# Mutating a minibinder against a tick lipocalin

The target is a lipocalin from Amblyomma americanum.

Target sequence: MVRRICLFLCIAIFRSSADTSGTCPGPNVMDGWSFLRNNSQVDMVKRNFNMTANITCMSSNTTSKIDATHTVHQFVRYRNLTSNSWVNGTQTLIAYADEGGKYNFMNTTQTLGPVNTSYTFLYTAENCTVVKVKYLFNETSDTSSASTEGALSWCALWVRDTDFNNPHNCCEEFFQKNCTKPVYEVYNATQCKAF

Starting binder sequence: SEESEELSSVARALRRLVADDKGNQDVLQFYAGIAGAIAEEVFEDDDDDDEDELESLRELAENVKDIEAAKALLLRYIALFEAAIKRQ

Predicted structure:
């Protein structure tokens, strides 16, 4: 069974994703580090991978940032529609610079369960971002550190909560062009803001 | 192979999660969602037998009502991954 690895190649070729008919800035005008602000909630409105366990309404609130170590602490919340319950957790991300000096790579250092997550901020605008998501299934008994091991990667579109009802067309366009189908809409006011 | 090693790491990590005495339904369902997404991509091109198992697992995932059902779902995904590893 061969996994679909072509997504990485597609990511490499879309550096100029700004639409000439619109005013979308080029990628990396704002980086992931700058996008995550203290006491600011972001909501996952779309993803291209199916979490069939009815996981929706995912949001992340950055509760502190430490500039010296590029560390953010976050309160994460999501809804399980089957049990009609809200789940809360915390996570810590450490940001790393890419080749252009932009802090667009972030890894978890603590998670629920045995899975770490790696994020790549592919396109970040003032009110939204498109993020590649990789779940890392490490056997951490050995510290052979170079191996990324067991990674799968998908896309998610996040918007600032204060802009939930405002247009975020640049991220929508980037997502549509660069993230393969199928697409799942996973945040709406009826399910996510009425509770 | 590289895919086989990745699936093996996934299966082992998920088995540790299921065996954890401190597990709870919400965490198990979250990782069942991830396991399901992995299975959909890994077995996308497979024959009718794997597709029938995936359909059964999709239905089970939408009806998890307690921690034991969440564990059972994860064990089913784990078994599917381990069978695929053996075919490599």
């Amino acid at each position: 069974m061969v996994r679909r690895i072509c997504l990485f190649l597609c990511i490499a070729i879309f550096r100029s994703s700004a639409d000439t008919s619109g005013t979308c800035p080029g990628p990396n005008v704002m980086d992931g580090w700058s996008f995550l602000r203290n006491n600011s909630q972001v909501d996952m409105v779309k993803r291209n991978f199916n979490m069939t366990a009815n996981i929706t309404c995912m949001s992340s609130n950055t509760t502190s940032k430490i500039d010296a170590t590029h560390t953010v602490h976050q309160f994460v919340r999501y809804r399980n529609l089957t049990s009609n319950s809200w789940v809360n957790g915390t996570q810590t991300l450490i940001a790393y610079a890419d080749e252009g000096g932009k802090y667009n790579f972030m890894n978890t250092t603590q998670t629920l369960g045995p899975v770490n997550t790696s994020y790549t901020f592919l396109y970040t605008a003032e009110n939204c971002t498109v993020v590649k998501v990789k779940y890392l299934f490490n056997e951490t008994s050995d510290t052979s550190s170079a191996s990324t091991e067991g990674a799968l990667s998908w896309c998610a579109l996040w918007v600032r909560d204060t802009d939930f009802n405002n247009p975020h067309n640049c991220c929508e366009e980037f997502f549509q062009k660069n993230c393969t189908k199928p697409v799942y809409e996973v945040y709406n006011a009826t399910q996510c803001k009425a509770f | 192979s590289e895919e086989s090693e990745e699936l093996s790491s996934v299966a082992r990590a998920l088995r540790r999660l299921v065996a954890d005495d401190k597990g709870n339904q919400d965490v198990l369902q979250f990782y069942a969602g991830i396991a399901g997404a992995i299975a959909e991509e890994v077995f996308e091109d497979d024959d009718d037998d794997d597709e029938d198992e995936l359909e059964s697992l999709r239905e089970l995932a939408e009806n998890v009502k307690d921690i034991e059902a969440a564990k059972a779902l994860l064990l089913r995904y784990i078994a599917l991954f381990e069978a695929a590893i053996k075919r490599q």

All structures and binding effects here are model predictions, so experiments might show something different.

## Polar edges of the interface

Q: Step 1. I'm deciding whether to order the S9A, D26E, E44K variant. Does it bind better or worse than the starting binder?

A: Neither; predicted binding is about the same. Binder E26 rests against target V87 as D26 did, A9 loosens the contact with target F137, and loop position 44 has no steady partner with either charge. The starting design remains the template, meaning the best design so far, on which each step builds.

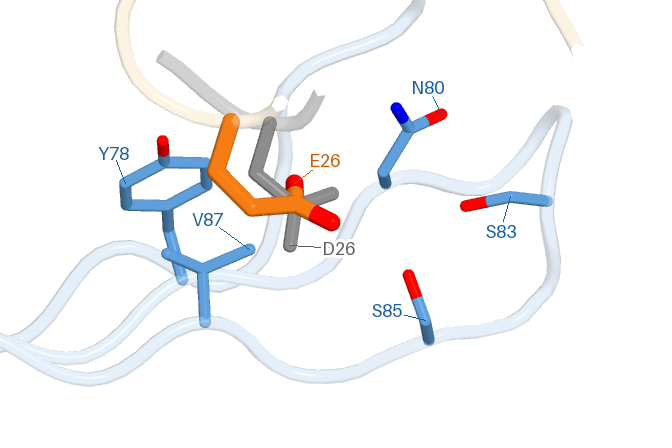
D26E near target Y78, N80 and V87, with the old side chain gray, the new one orange and target residues blue. Only one of the repeated predictions is pictured each time, with dashes for its possible hydrogen bonds; the text goes by what most predictions agree on, which may be fewer bonds.

Q: Step 2. Which better describes the D45N, E62N variant: a stronger binder than the template, or a weaker one?

A: A stronger binder, by prediction. On helix 3, binder E62 only grazed target N54 and T82, whereas N62 hydrogen bonds to target N54. A short neutral amide plausibly suits this polar edge. Loop position 45 makes no steady contact, though its contribution cannot be separated. Both mutations enter the template.

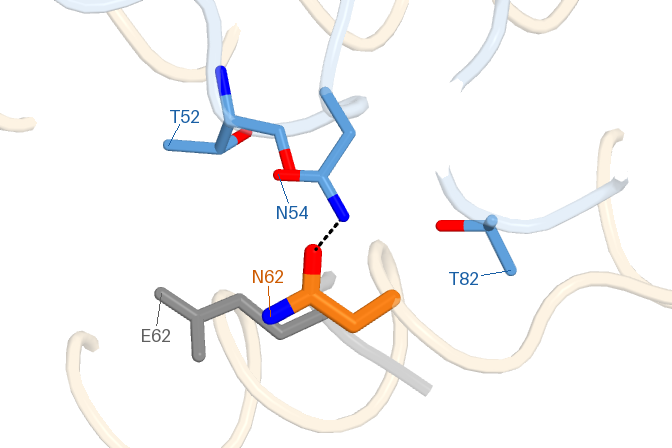
E62N beside target T52, N54 and T82.

Q: Step 3. Does Q29L leave binding intact?

A: Yes, predicted binding is essentially untouched. Glutamine and leucine at this helix 2 position both brush target A53, I55 and N80, perhaps too lightly for polarity to matter. The template keeps Q29.

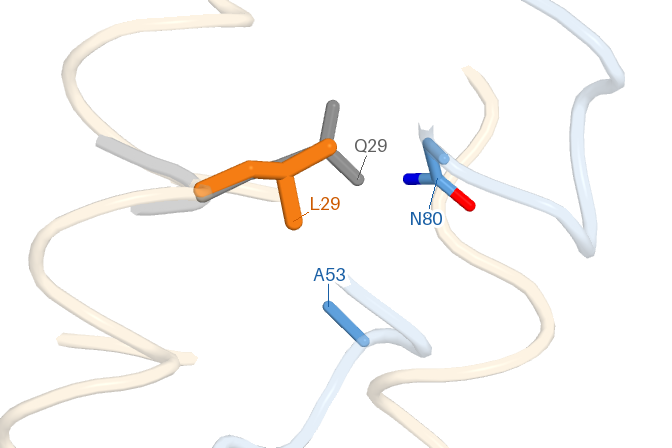
Q29L beside target A53 and N80.

## The hydrophobic face around target P114 and F137

Q: Step 4. I'm considering ordering the A13L, R16Q, L17F variant. Does it bind better or worse than the template?

A: Worse; predicted binding drops. Along helix 1, L13 still meets target F137, F17 reaches target G113 as well as P114, and Q16 gives up a faint contact with target E139. Binder F30 also loses target M58. Added bulk may shift the helices, or the lost positive charge may matter. None is kept.

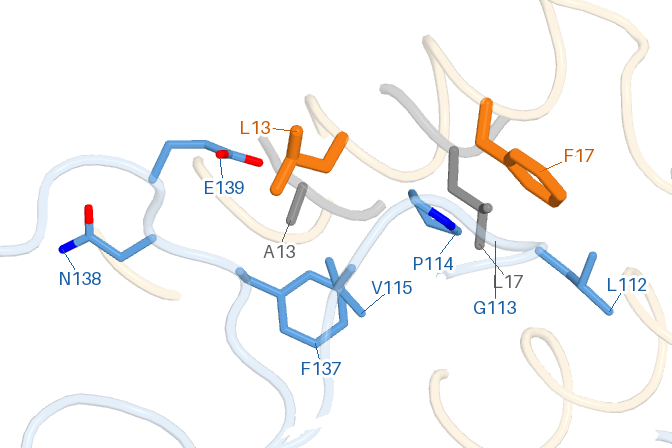
A13L and L17F near target G113, P114 and F137.

Q: Step 5. Is the L14K, L17F, A61L variant a stronger binder than the template, or a weaker one?

A: A far weaker one in the prediction, which finds no reliable bound arrangement. In the template, binder L14, L17 and A61 lie against target F137, P114 and T52 respectively. Putting a charge in place of a hydrophobic leucine is a plausible cause, but there are no trustworthy new contacts to check. The template stands.

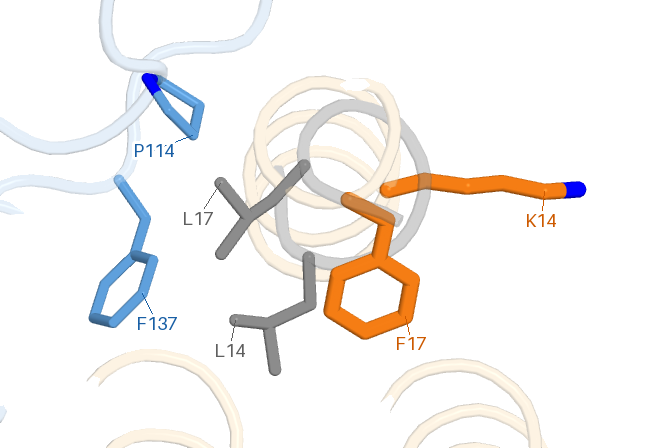
L14K and L17F laid onto the template's pose, near target P114 and F137.

Q: Step 6. Does Y31F leave binding intact?

A: Yes, modelled binding hardly changes. Without its hydroxyl, this helix 2 ring still presses on target V115 and adds target L112, suggesting that the ring does most of the work here. The template keeps Y31.

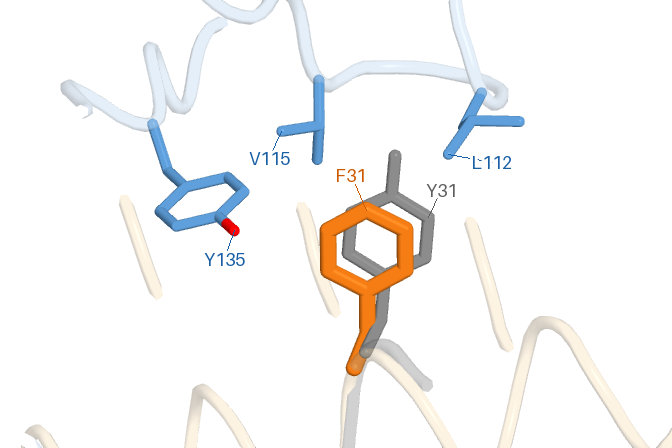
Y31F among target L112, V115 and Y135.

Q: Step 7. Before I order the E5P, I34V, Y77I variant, should I expect better or worse binding than the template's?

A: Worse; computed binding falls. Binder I34 on helix 2 spanned target M51, Y135 and F137, but the shorter valine holds only Y135. On helix 4, I77 loses the tyrosine's hydrogen bond to target T52. Position 5 has no steady contact either way, although proline can disturb a helix. Any of these could contribute, and none is kept.

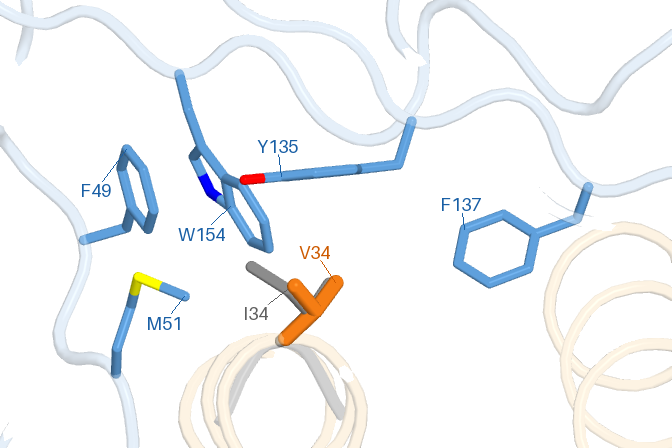
I34V facing target M51, Y135 and F137.

Q: Step 8. Which describes the I34L, E41S, N62T variant: stronger than the template, or weaker?

A: Weaker, as modelled. Binder L34 keeps target Y135 but trades M51 and F137 for W154. On the same helix, S41 loses the glutamate's hydrogen bond to target W154 and salt bridge to target K181, while T62 loses the bond to target N54. The missing polar links may explain the drop. The template is unchanged.

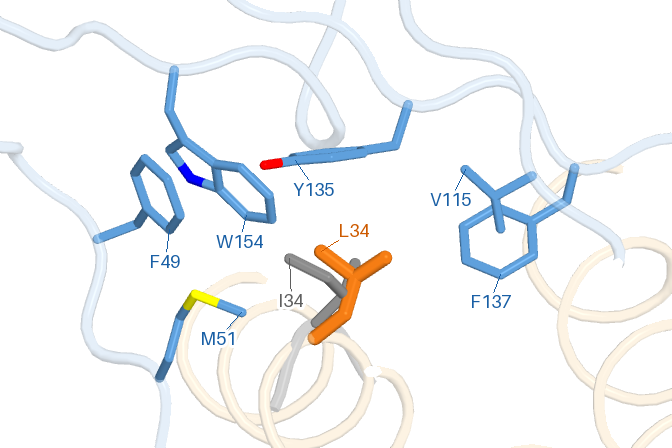
I34L among target M51, Y135, F137 and W154.

## Helix 1 and the neighbouring aromatic patch

Q: Step 9. Does E3V leave binding intact?

A: Yes, and it is predicted to improve it. Binder E3, early in helix 1, had no steady contact, and V3 only skims target A151. Elsewhere, binder F30 gains target Y135 and binder Y31 bonds to the backbone of target V115, while binder A61 leaves target T52. Valine's own contact hardly explains the gain, which may be indirect. E3V joins the template.

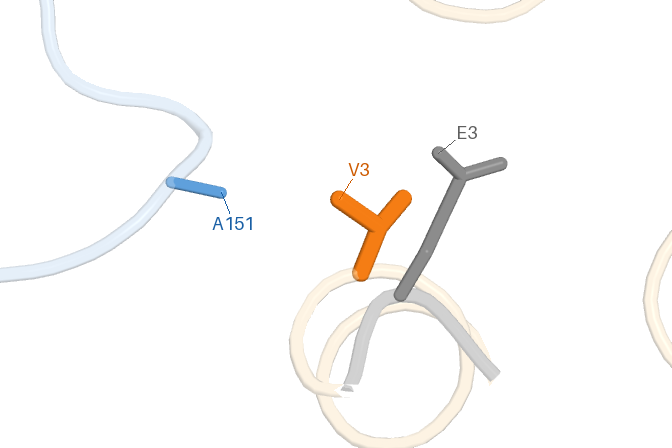
E3V near target A151.

Q: Step 10. I might order the F30Y, I34L, E40D variant. Does it bind better or worse than the template?

A: Neither; the prediction is about the same. On helix 2, Y30 keeps target M51 and Y78, exchanges M58 for I55, and hydrogen bonds to Y135. Binder L34 trades target M51 for W154, and position 40 still grazes target N50. These conservative swaps seem to preserve the hydrophobic fit, hinting that I34L alone does not explain step 8. None is carried forward.

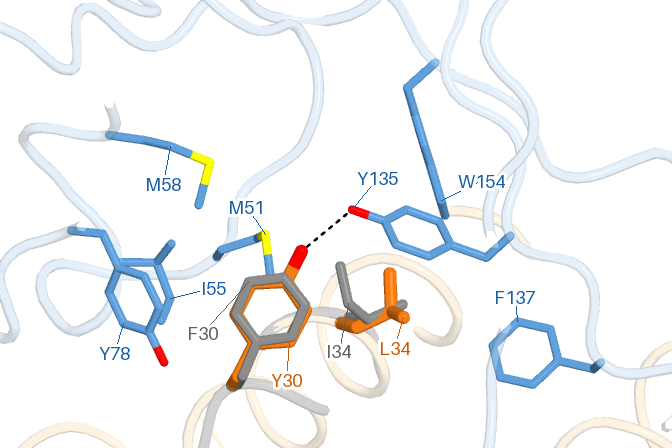
F30Y and I34L among target M51, Y78, Y135 and W154.

Q: Step 11. Is the A13F, D26I, Y31H variant stronger than the template, or weaker?

A: Far weaker, by prediction. Binder F13 adds target V115, and I26 spreads over the target surface around V87. However, H31 loses target G113, P114, F137 and the V115 backbone bond, touching only V115 and Y135. Binder F30, I34 and E41 lose packing with target Y78, F137 and K181 respectively. New peripheral contacts apparently cannot make up for a disturbed centre. The template stays.

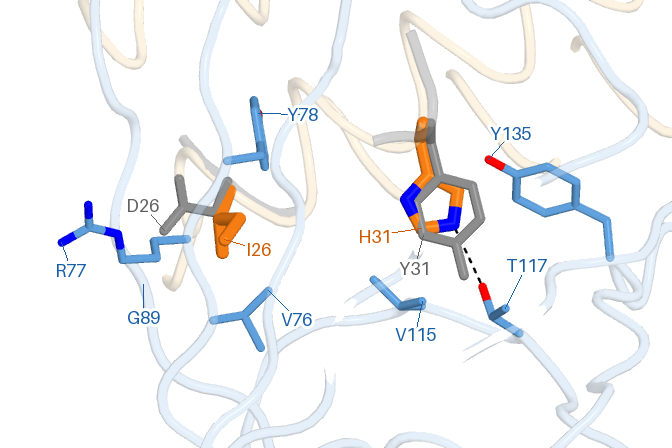
D26I and Y31H near target V76, Y78, V115 and Y135, with the old binder laid onto the new pose.

Q: Step 12. Do R12W, L14E and E40I leave binding intact?

A: No, they severely impair predicted binding, leaving no dependable placement on the target. Binder R12, L14 and E40 only brushed target E139, F137 and N50 respectively, so those contacts explain little. As in step 5, position 14 becomes charged, which might upset the binder's own packing, but neither step isolates it. All are discarded.

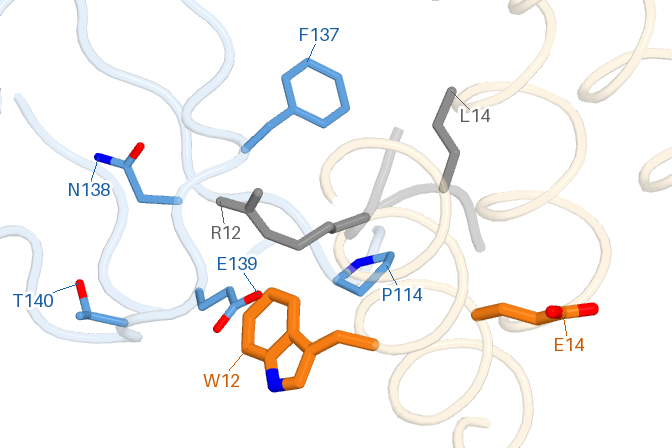
R12W and L14E laid onto the template's pose, near target F137, N138 and E139.

## Target loops around N50, N138 and A151

Q: Step 13. I'm weighing an order for the Q25L, G36N, A84Y variant. Does it bind better or worse than the template?

A: Better; predicted binding improves. Where G36 on helix 2 scarcely reached target N50 and T52, N36 hydrogen bonds to the N50 backbone and rests on T52. Binder positions 25 and 84 make no steady contact before or after. Binder E6 gains a bond to the target A151 backbone and F30 gains target P114 and V115, although binder L17, Y31 and I34 give up some interactions. The new amide is a plausible contributor, but is not tested alone. All three mutations enter the template.

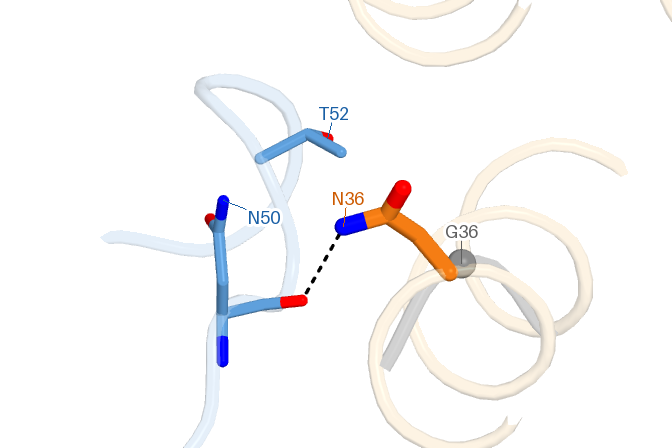
G36N beside target N50 and T52.

Q: Step 14. Which better describes the S9G variant: stronger than the template, or weaker?

A: Neither; it is predicted to bind equivalently. Position 9 on helix 1 still skims target F137 and now N138 too. The backbone of binder E5 gains a bond to target N138, while binder E6 loses target A151 and binder R16 its salt bridge to target E139. These shifts may cancel. S9 stays.

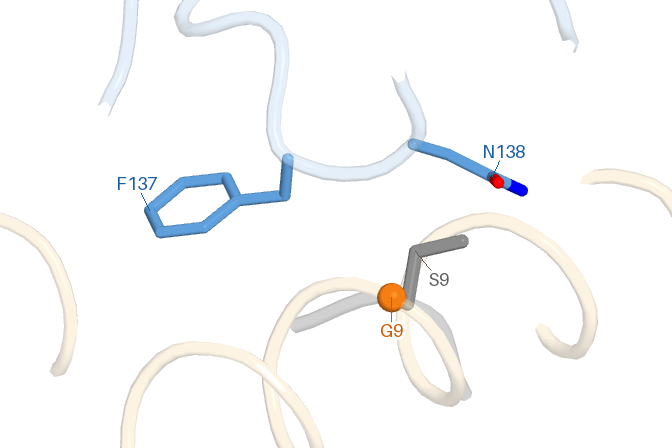
S9G beside target F137 and N138.

Q: Step 15. Does E41Q leave binding intact?

A: Yes, computed binding is essentially unchanged. Binder Q41 loses the salt bridge to target K181, but keeps the hydrogen bond to target W154 and adds one to the target A151 backbone. Taken with the serine of step 8, this suggests that reach and hydrogen bonding matter more than charge. E41 stays.

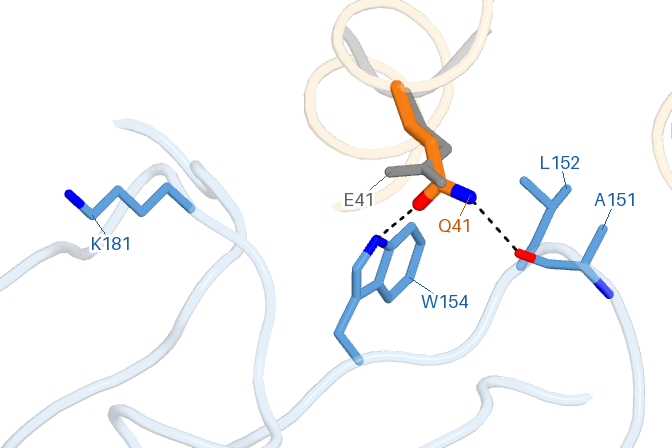
E41Q among target A151, L152, W154 and K181.

Q: Step 16. Suppose I order the A37K, I38V variant. Would it bind better or worse than the template?

A: Much worse; predicted binding drops sharply. On helix 2, A37 nestled against target F49 and W154, its backbone bonded to that of target N50. K37 reaches the backbones of target N48 and S153 but loses that bond. Binder V38 keeps target W154 while losing F137 and L152, and binder E2 and E6 also lose interactions. Crowding at 37 and a gap at 38 are both plausible causes. Neither is kept.

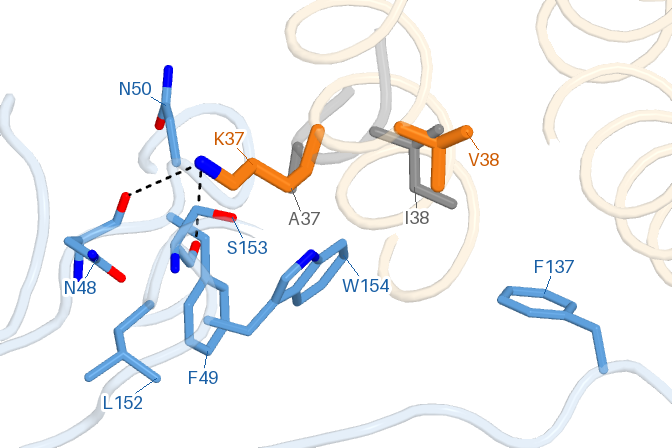
A37K and I38V near target F49, N50, F137, L152 and W154.

Q: Step 17. Is the S9G, R58K variant a stronger binder than the template, or a weaker one?

A: Neither; modelled binding is equivalent. Binder G9 again brushes target F137 and N138, and K58 on helix 3 drops a marginal contact with target N50. Binder R12 gains a hydrogen bond to target N138 as binder E6 loses target A151. Both mutated positions seem peripheral, and the template stands.

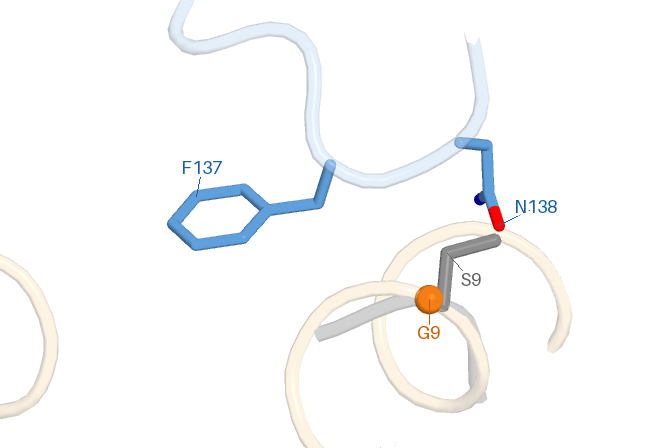
S9G near target F137 and N138.

Q: Step 18. Do E6Q and Q29Y leave binding intact?

A: No, they greatly impair predicted binding. On helix 1, Q6 loses the salt bridge to target K134 and bonds to the backbone of target G150 instead of A151, while binder E2 lets go of that loop. Binder Y29 still touches target N54 but loses the hydrogen bond to target N80. Since leucine was tolerated at 29 in an earlier template, the lost charge is a reasonable suspect, though tyrosine's bulk could also hurt. Neither is kept.

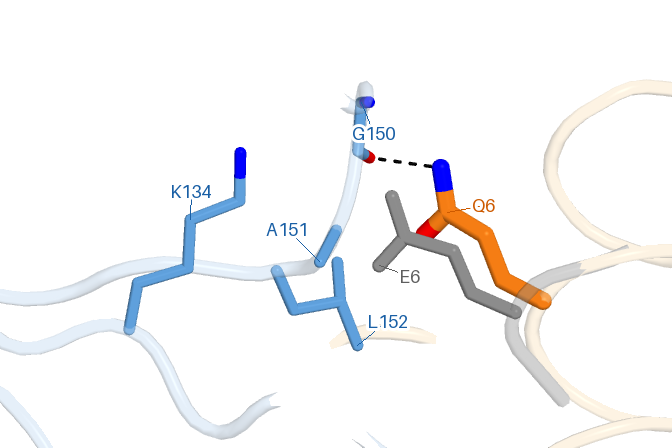
E6Q near target K134, G150 and A151.

## The whole interface

The best design is the template from step 13, carrying E3V, Q25L, G36N, D45N, E62N and A84Y. It is predicted to bind far better than the start, with a confidently modelled interface.

Final binder sequence: SEVSEELSSVARALRRLVADDKGNLDVLQFYAGIANAIAEEVFENDDDDDEDELESLRELANNVKDIEAAKALLLRYIALFEAYIKRQ

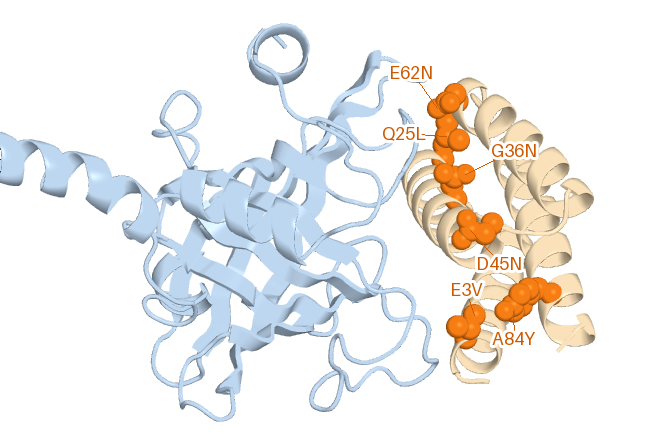
The final complex, with the target pale blue, the binder pale orange and side chains that differ from the start as orange spheres.

The predictions favor a hydrophobic centre on binder helix 2. That means aromatic rings at 30 and 31 against target M51, Y78, V115 and Y135, isoleucine or leucine at 34, a small residue at 37 beside target F49, and isoleucine at 38 spanning target F137, L152 and W154. Binder V10 and A13 also cover target F137 from helix 1.

Around this centre, they favor well-placed polar groups on the binder: glutamate at 6 for target K134, asparagines at 36 and 62 for the target loop from N50 to N54, and glutamate or glutamine at 41 for target W154.

The predictions disfavor variants with charge at binder position 14, extra bulk at 13, 17 or 37, histidine at 31, shorter side chains at 34, 38 or 41, or glutamine at 6 paired with tyrosine at 29. These warnings all come from combined mutations, so each is a risk to avoid rather than an isolated cause.